The target was a META domain-containing protein: MRLLGVLMAGVGLSLAACGTEVQTGDSGGSDSGGSPVGKSYLSVKLTEDGKVKQLVPGTRIRLDFRDEGALGFHTGCNQLGGMISLAGGTVTMDAYGGTEIGCGAAKQAQDEWLGELLKARPTWKVEADTLTLTRGGTTLVLKDRKIVEPDLPIAGTKWTVDGVMSGEAVEHFYGLAPAYFTIEGERITGSTGCNAFEGPVTRTTTTLSVGALAMTLVGCLGDTARLDGAVIGVLGSPLTYSIDYNRLELRTADGKRGLNLIAKK

The starting design was a 72-residue minibinder: MKKYTKKIVENIFKNMGMYGFEIDENGNMIYRFKDFLYIFKEDKDGDVEIEILKKKDDKYELVEVEHIKIYR

The site combined the target's hydrophobic N-terminal helix (Leu3, Leu4, Leu7, Met8) with strands around Gln79–Met83, Ala95–Gly98 and Ala169–Glu171. The binder met it with a helix, a sheet and their loops. All structures and binding effects were computed, so they are plausible estimates rather than measurements.

Trial 1 combined N15Q and F33S. Binder Asn15, in the helix, had hydrogen-bonded to target Arg66 and touched Gln79, while binder Phe33, in strand 2, had rested against target Leu7 and Ala169–Glu171. The variant's predicted binding outperformed the starting design, making it the running best. Gln15 hydrogen-bonded to target Gln79, and Ser33 made no lasting contact. Glutamine's longer reach may have helped, but neither mutation was tested alone.

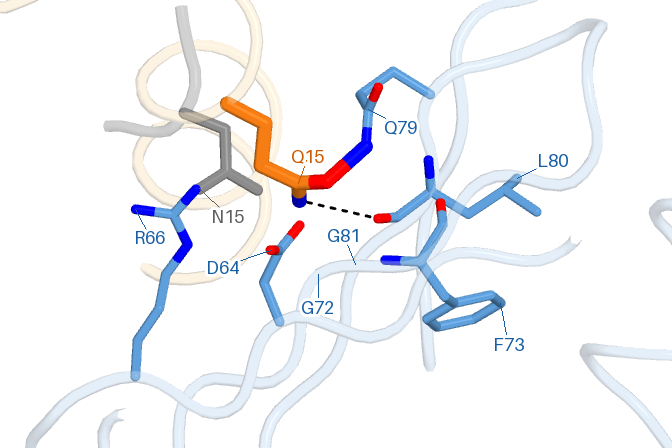
N15Q is shown near target Arg66 and Gln79, with the old side chain gray, the new one orange and target residues blue. The close-ups each come from a single predicted structure, whose polar contacts are dashed; the discussion ignores those that don't recur across predictions.

Trial 2 made I12V at a helix position touching target Gly97. The computed verdict on binding was neutral, and Ile12 stayed. Valine contacted target Gln79 and Leu80 instead, suggesting that a smaller branched hydrophobic residue also fitted.

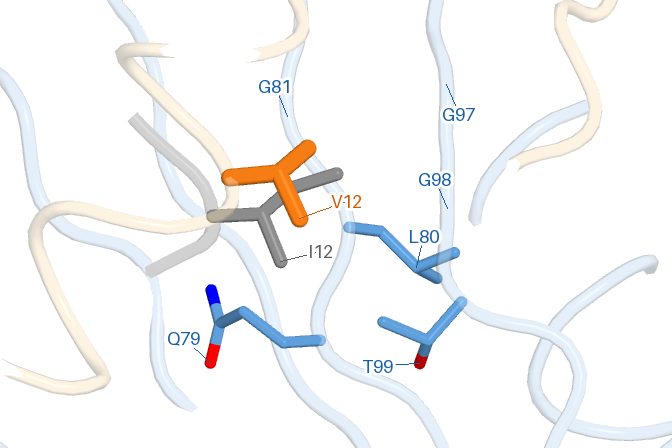
I12V is shown with target Gln79, Leu80 and Gly97.

Trial 3 introduced K34Y, replacing a loop lysine that formed a salt bridge with target Asp223. Predicted binding stayed where it was, as did the running best. Tyrosine lay against target Ala169 and Glu171, perhaps offsetting the lost charge pair.

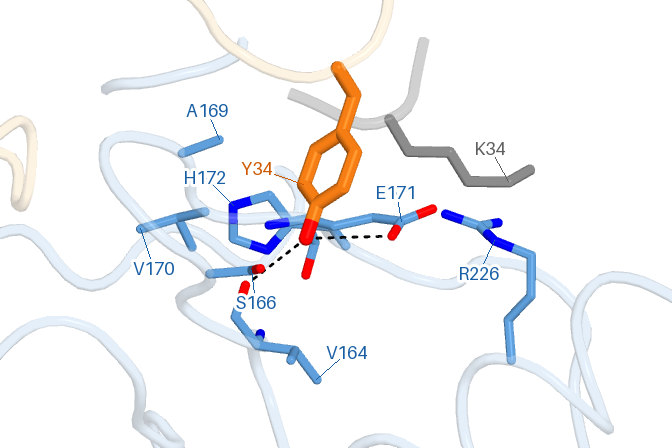
K34Y is shown with target Ala169 and Glu171.

Trial 4 tested I8L in the helix, where isoleucine sat against target Ala95 and Tyr96. With I8L in place, modelled binding was weaker than for the running best, and Ile8 was retained. The variant could not be placed reliably. Since both residues are hydrophobic and equal in size, the branching probably mattered.

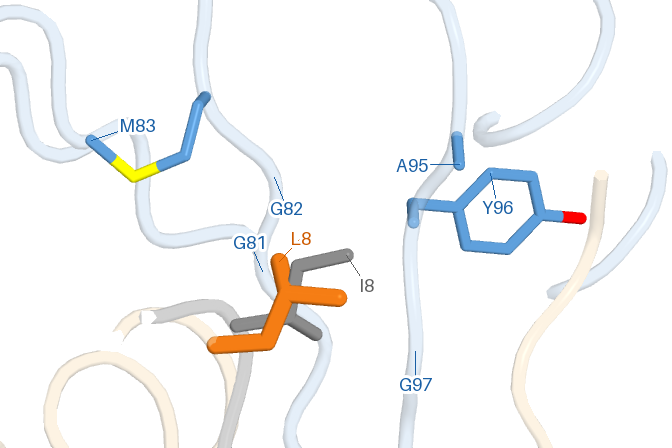
I8L is shown with target Ala95 and Tyr96.

Trial 5 paired K34R with I68D. Binder Lys34 had bridged to target Asp223, and binder Ile68, in strand 5, had covered target Gly98 and Thr99. Set against the running best, the variant was a weaker predicted binder and was discarded. Its position on the target was uncertain. Burying a charge at position 68 was a plausible cost, although the mutations were not separated.

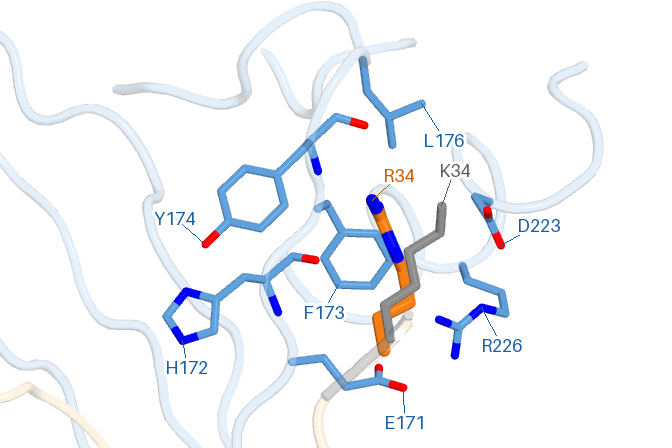
K34R is shown overlaid on the earlier design's pose, near target Glu171, Asp223 and Arg226.

Trial 6 combined N11K, Y71A and R72M. Binder Asn11 had hydrogen-bonded to the backbone of target Leu71. Binder Tyr71 had met target Tyr96 through packing and a backbone hydrogen bond, and the backbone of binder Arg72 had bonded to target Lys119. The variant was dropped, as it was predicted to bind far worse. No dependable arrangement emerged. Losing the aromatic ring or placing lysine against the target's strands could each have contributed.

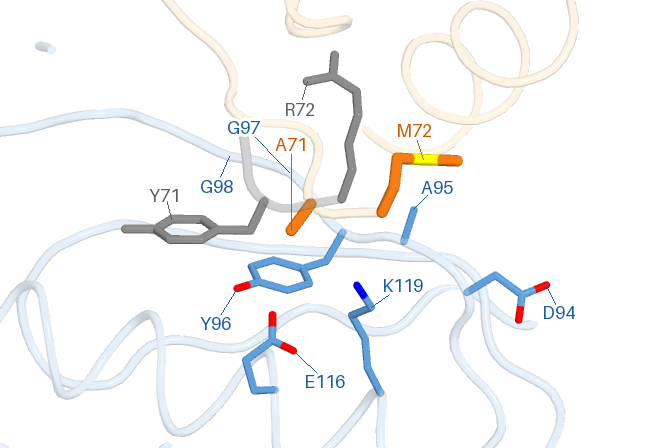
Y71A and R72M are shown with target Tyr96 and Lys119.

Trial 7 made I12H, F21K and I68V. Binder Ile12 and Ile68 had together covered target Gly97–Thr99, while the binder's loop residue Phe21 had no regular partner. The variant's modelled binding fell far short of the running best, and it was set aside. Its contacts could not be established. Polar histidine may have suited the packed helix face poorly, but its effect was not isolated.

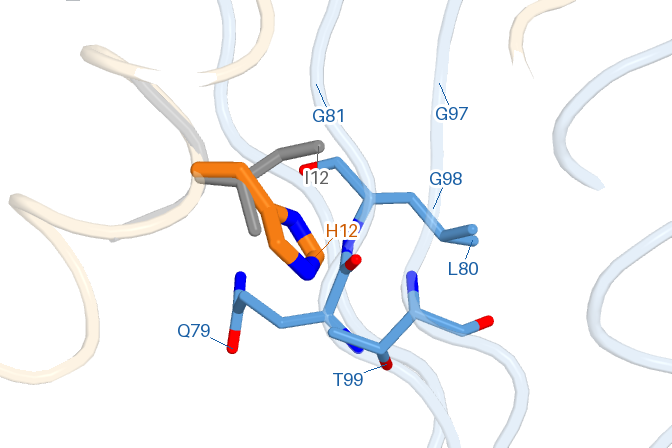
I12H is shown overlaid on the earlier design's pose, near target Gln79, Leu80 and Gly97.

Trial 8 tested N11V, replacing the helix asparagine bonded to the backbone of target Leu71. The predicted verdict was strongly favorable, and this became the running best. Binder Val11 packed against target Ala70 and Gly81, and its backbone hydrogen-bonded to target Arg66. A compact nonpolar side chain probably suited the surface formed by alanine and glycine better than an amide.

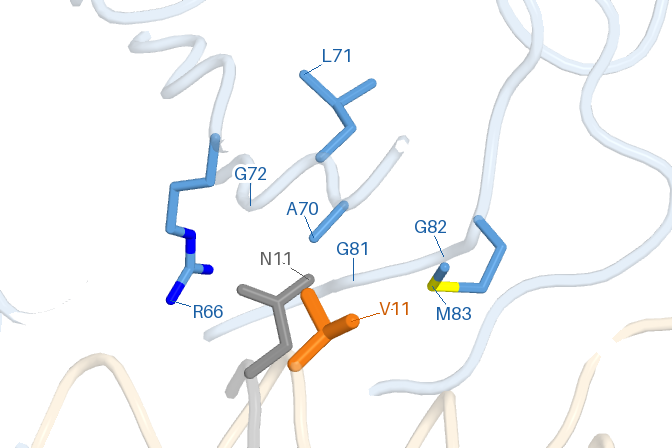
N11V is shown with target Arg66, Ala70 and Gly81.

Trial 9 introduced G20N at a loop glycine that grazed target Glu168. Expected binding held level, and Gly20 stayed. Asparagine made fuller contact with that glutamate, apparently to little effect.

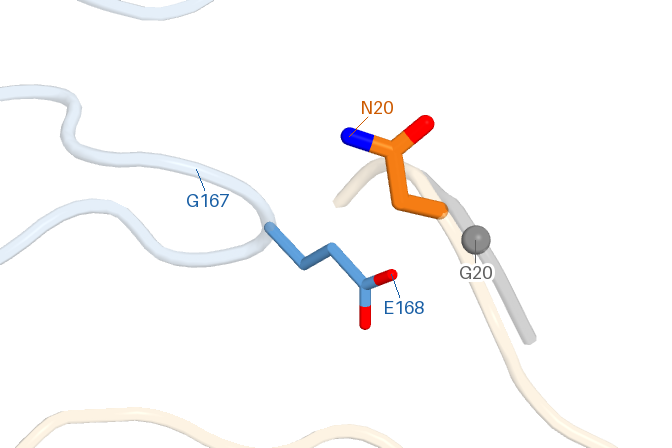
G20N is shown with target Gly167 and Glu168.

Trial 10 combined Y4E, Y19R and K34G. Binder Tyr4 had brushed target Asp94 and Ala95, and binder Tyr19 had skimmed target Glu168. Binder Lys34 by then lay against target Glu171 and the like-charged Arg226. With these mutations, predicted binding was stronger, and all three were carried forward. Arg19, in a loop, formed a salt bridge with target Glu168 despite the nearby target Arg251, while Glu4 and Gly34 made little or no contact. The new charge pair and reduced repulsion at position 34 were both possible reasons.

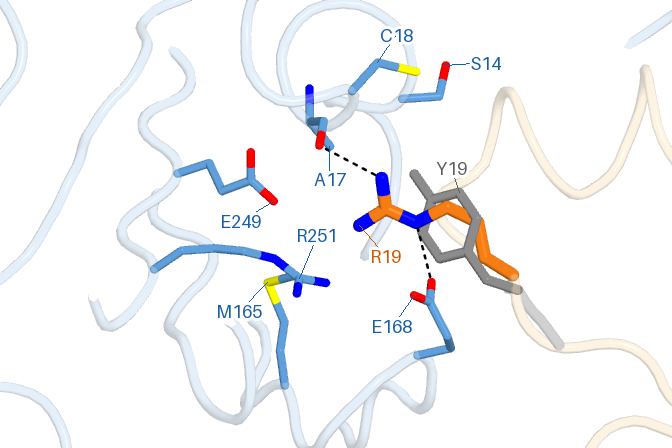
Y19R is shown with target Glu168 and Arg251.

Trial 11 made I12S, M16L and I50Q. Binder Ile12 had contacted target Gln79, Leu80 and Gly97, and its helix neighbor Met16 had spanned target Leu7, Met8, Val11 and Gln79. Binder Ile50, in strand 4, had just reached target Leu4. Against the running best, the variant was a far weaker predicted binder and was rejected. Ser12 kept only target Leu80, and Leu16 only target Gln79, while binder Phe13 lost target Leu4. Reduced hydrophobic packing was the likely cause.

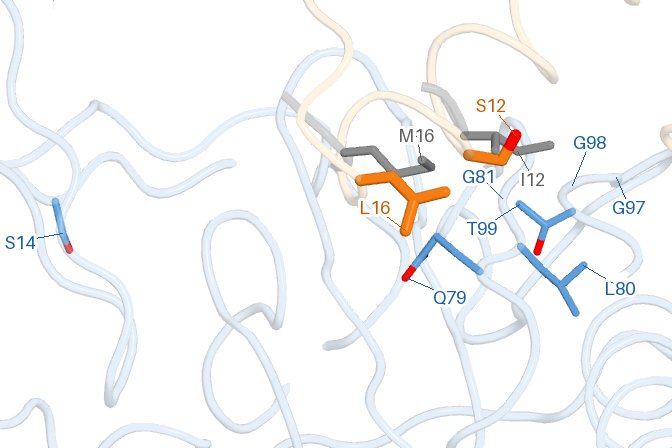
I12S and M16L are shown with target Gln79, Leu80 and Gly97.

Trial 12 combined K7V, R32M and E64F. Binder Lys7 had leaned on target Met83, and binder Arg32 had grazed target Ala169. Binder Glu64, in strand 5, had touched target Arg2 and Leu3, hydrogen-bonding to the latter's backbone. The variant was dropped for worse computed binding. Val7 and Met32 preserved the old contacts, but Phe64 had no stable partner, and binder Phe13 and Met16 lost target Leu4 and Met8, respectively. Removing the glutamate's hydrogen bond may have loosened the target's N-terminal helix.

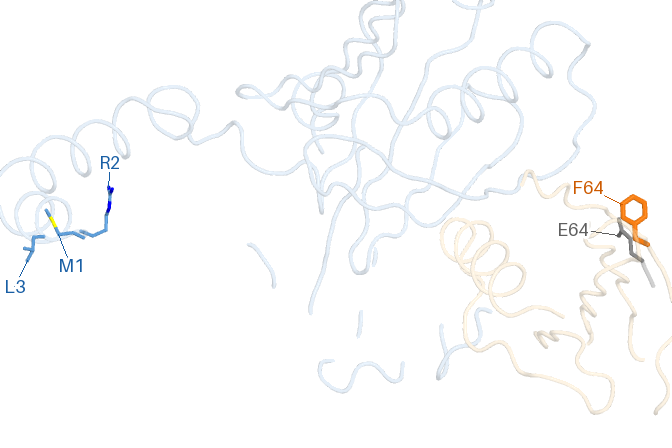
E64F is shown with target Met1, Arg2 and Leu3.

Trial 13 tested R32K in strand 2, where arginine lightly touched target Ala169. The variant's predicted binding paralleled the running best, which stood. Lysine kept the same charge and marginal contact, consistent with a peripheral position.

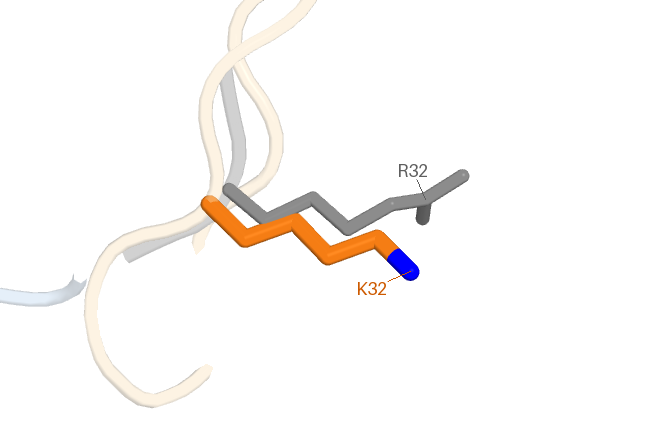
R32K is shown with no target residue close enough to draw.

Trial 14 introduced K14R at a helix lysine that scarcely reached target Ser14. The modelled verdict was neutral, and the mutation was not adopted. Arginine packed against target Arg66, where charge repulsion may have cancelled any benefit.

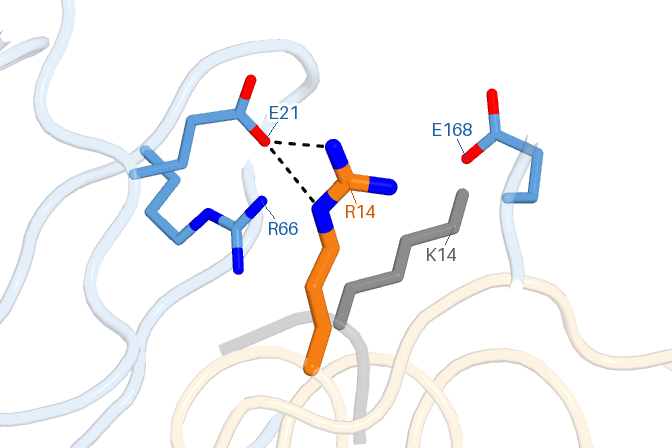
K14R is shown with target Glu21, Arg66 and Glu168.

Trial 15 made E66I in strand 5, where glutamate had formed a salt bridge with target Arg2 and touched Leu4. Predicted binding got worse, and Glu66 stayed. Isoleucine contacted target Leu4 and Leu7, while binder Phe13 and Met16 again lost target Leu4 and Met8. The added packing apparently did not repay those losses and the broken salt bridge.

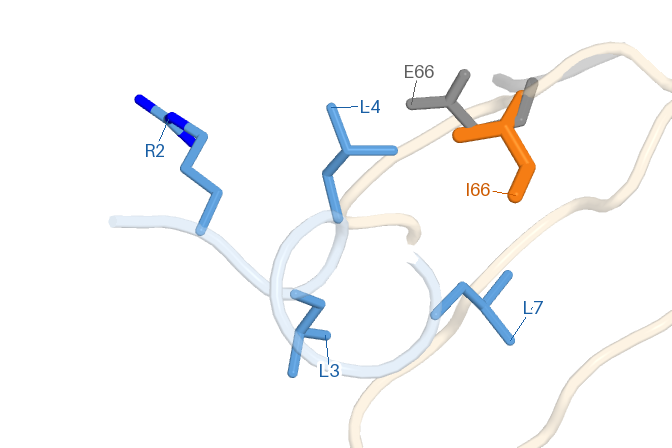
E66I is shown with target Arg2, Leu4 and Leu7.

The best design overall came from trial 10 and carried Y4E, N11V, N15Q, Y19R, F33S and K34G. Its interface was modelled with confidence, and it was predicted to bind far better than the start: MKKETKKIVEVIFKQMGMRGFEIDENGNMIYRSGDFLYIFKEDKDGDVEIEILKKKDDKYELVEVEHIKIYR

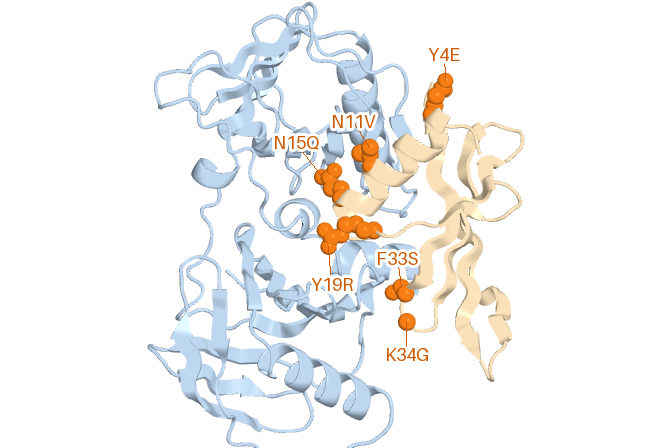
The final complex is shown with the target pale blue, the binder pale orange and side chains differing from the start as orange spheres.

Overall, the predictions favored a nonpolar binder helix face, with Ile8, Val11 and isoleucine or valine at position 12 against the target's strands, and Phe13 and Met16 against its N-terminal helix. N11V was the only gain traced to a single mutation. Around this core, the favored design paired binder Gln15 with target Asp64 and Gln79, binder Arg19 with target Glu168, and binder Glu64 and Glu66 with the target's N-terminus. Binder Ile68 and Tyr71 supplied packing along target Tyr96–Thr99, though they were changed only in combinations. Binder positions 14, 20, 32 and 34 tolerated substitution. The predictions disfavored leucine at position 8, isoleucine at 66, and combinations that put polar residues at 12 or 68, phenylalanine at 64 or alanine at 71.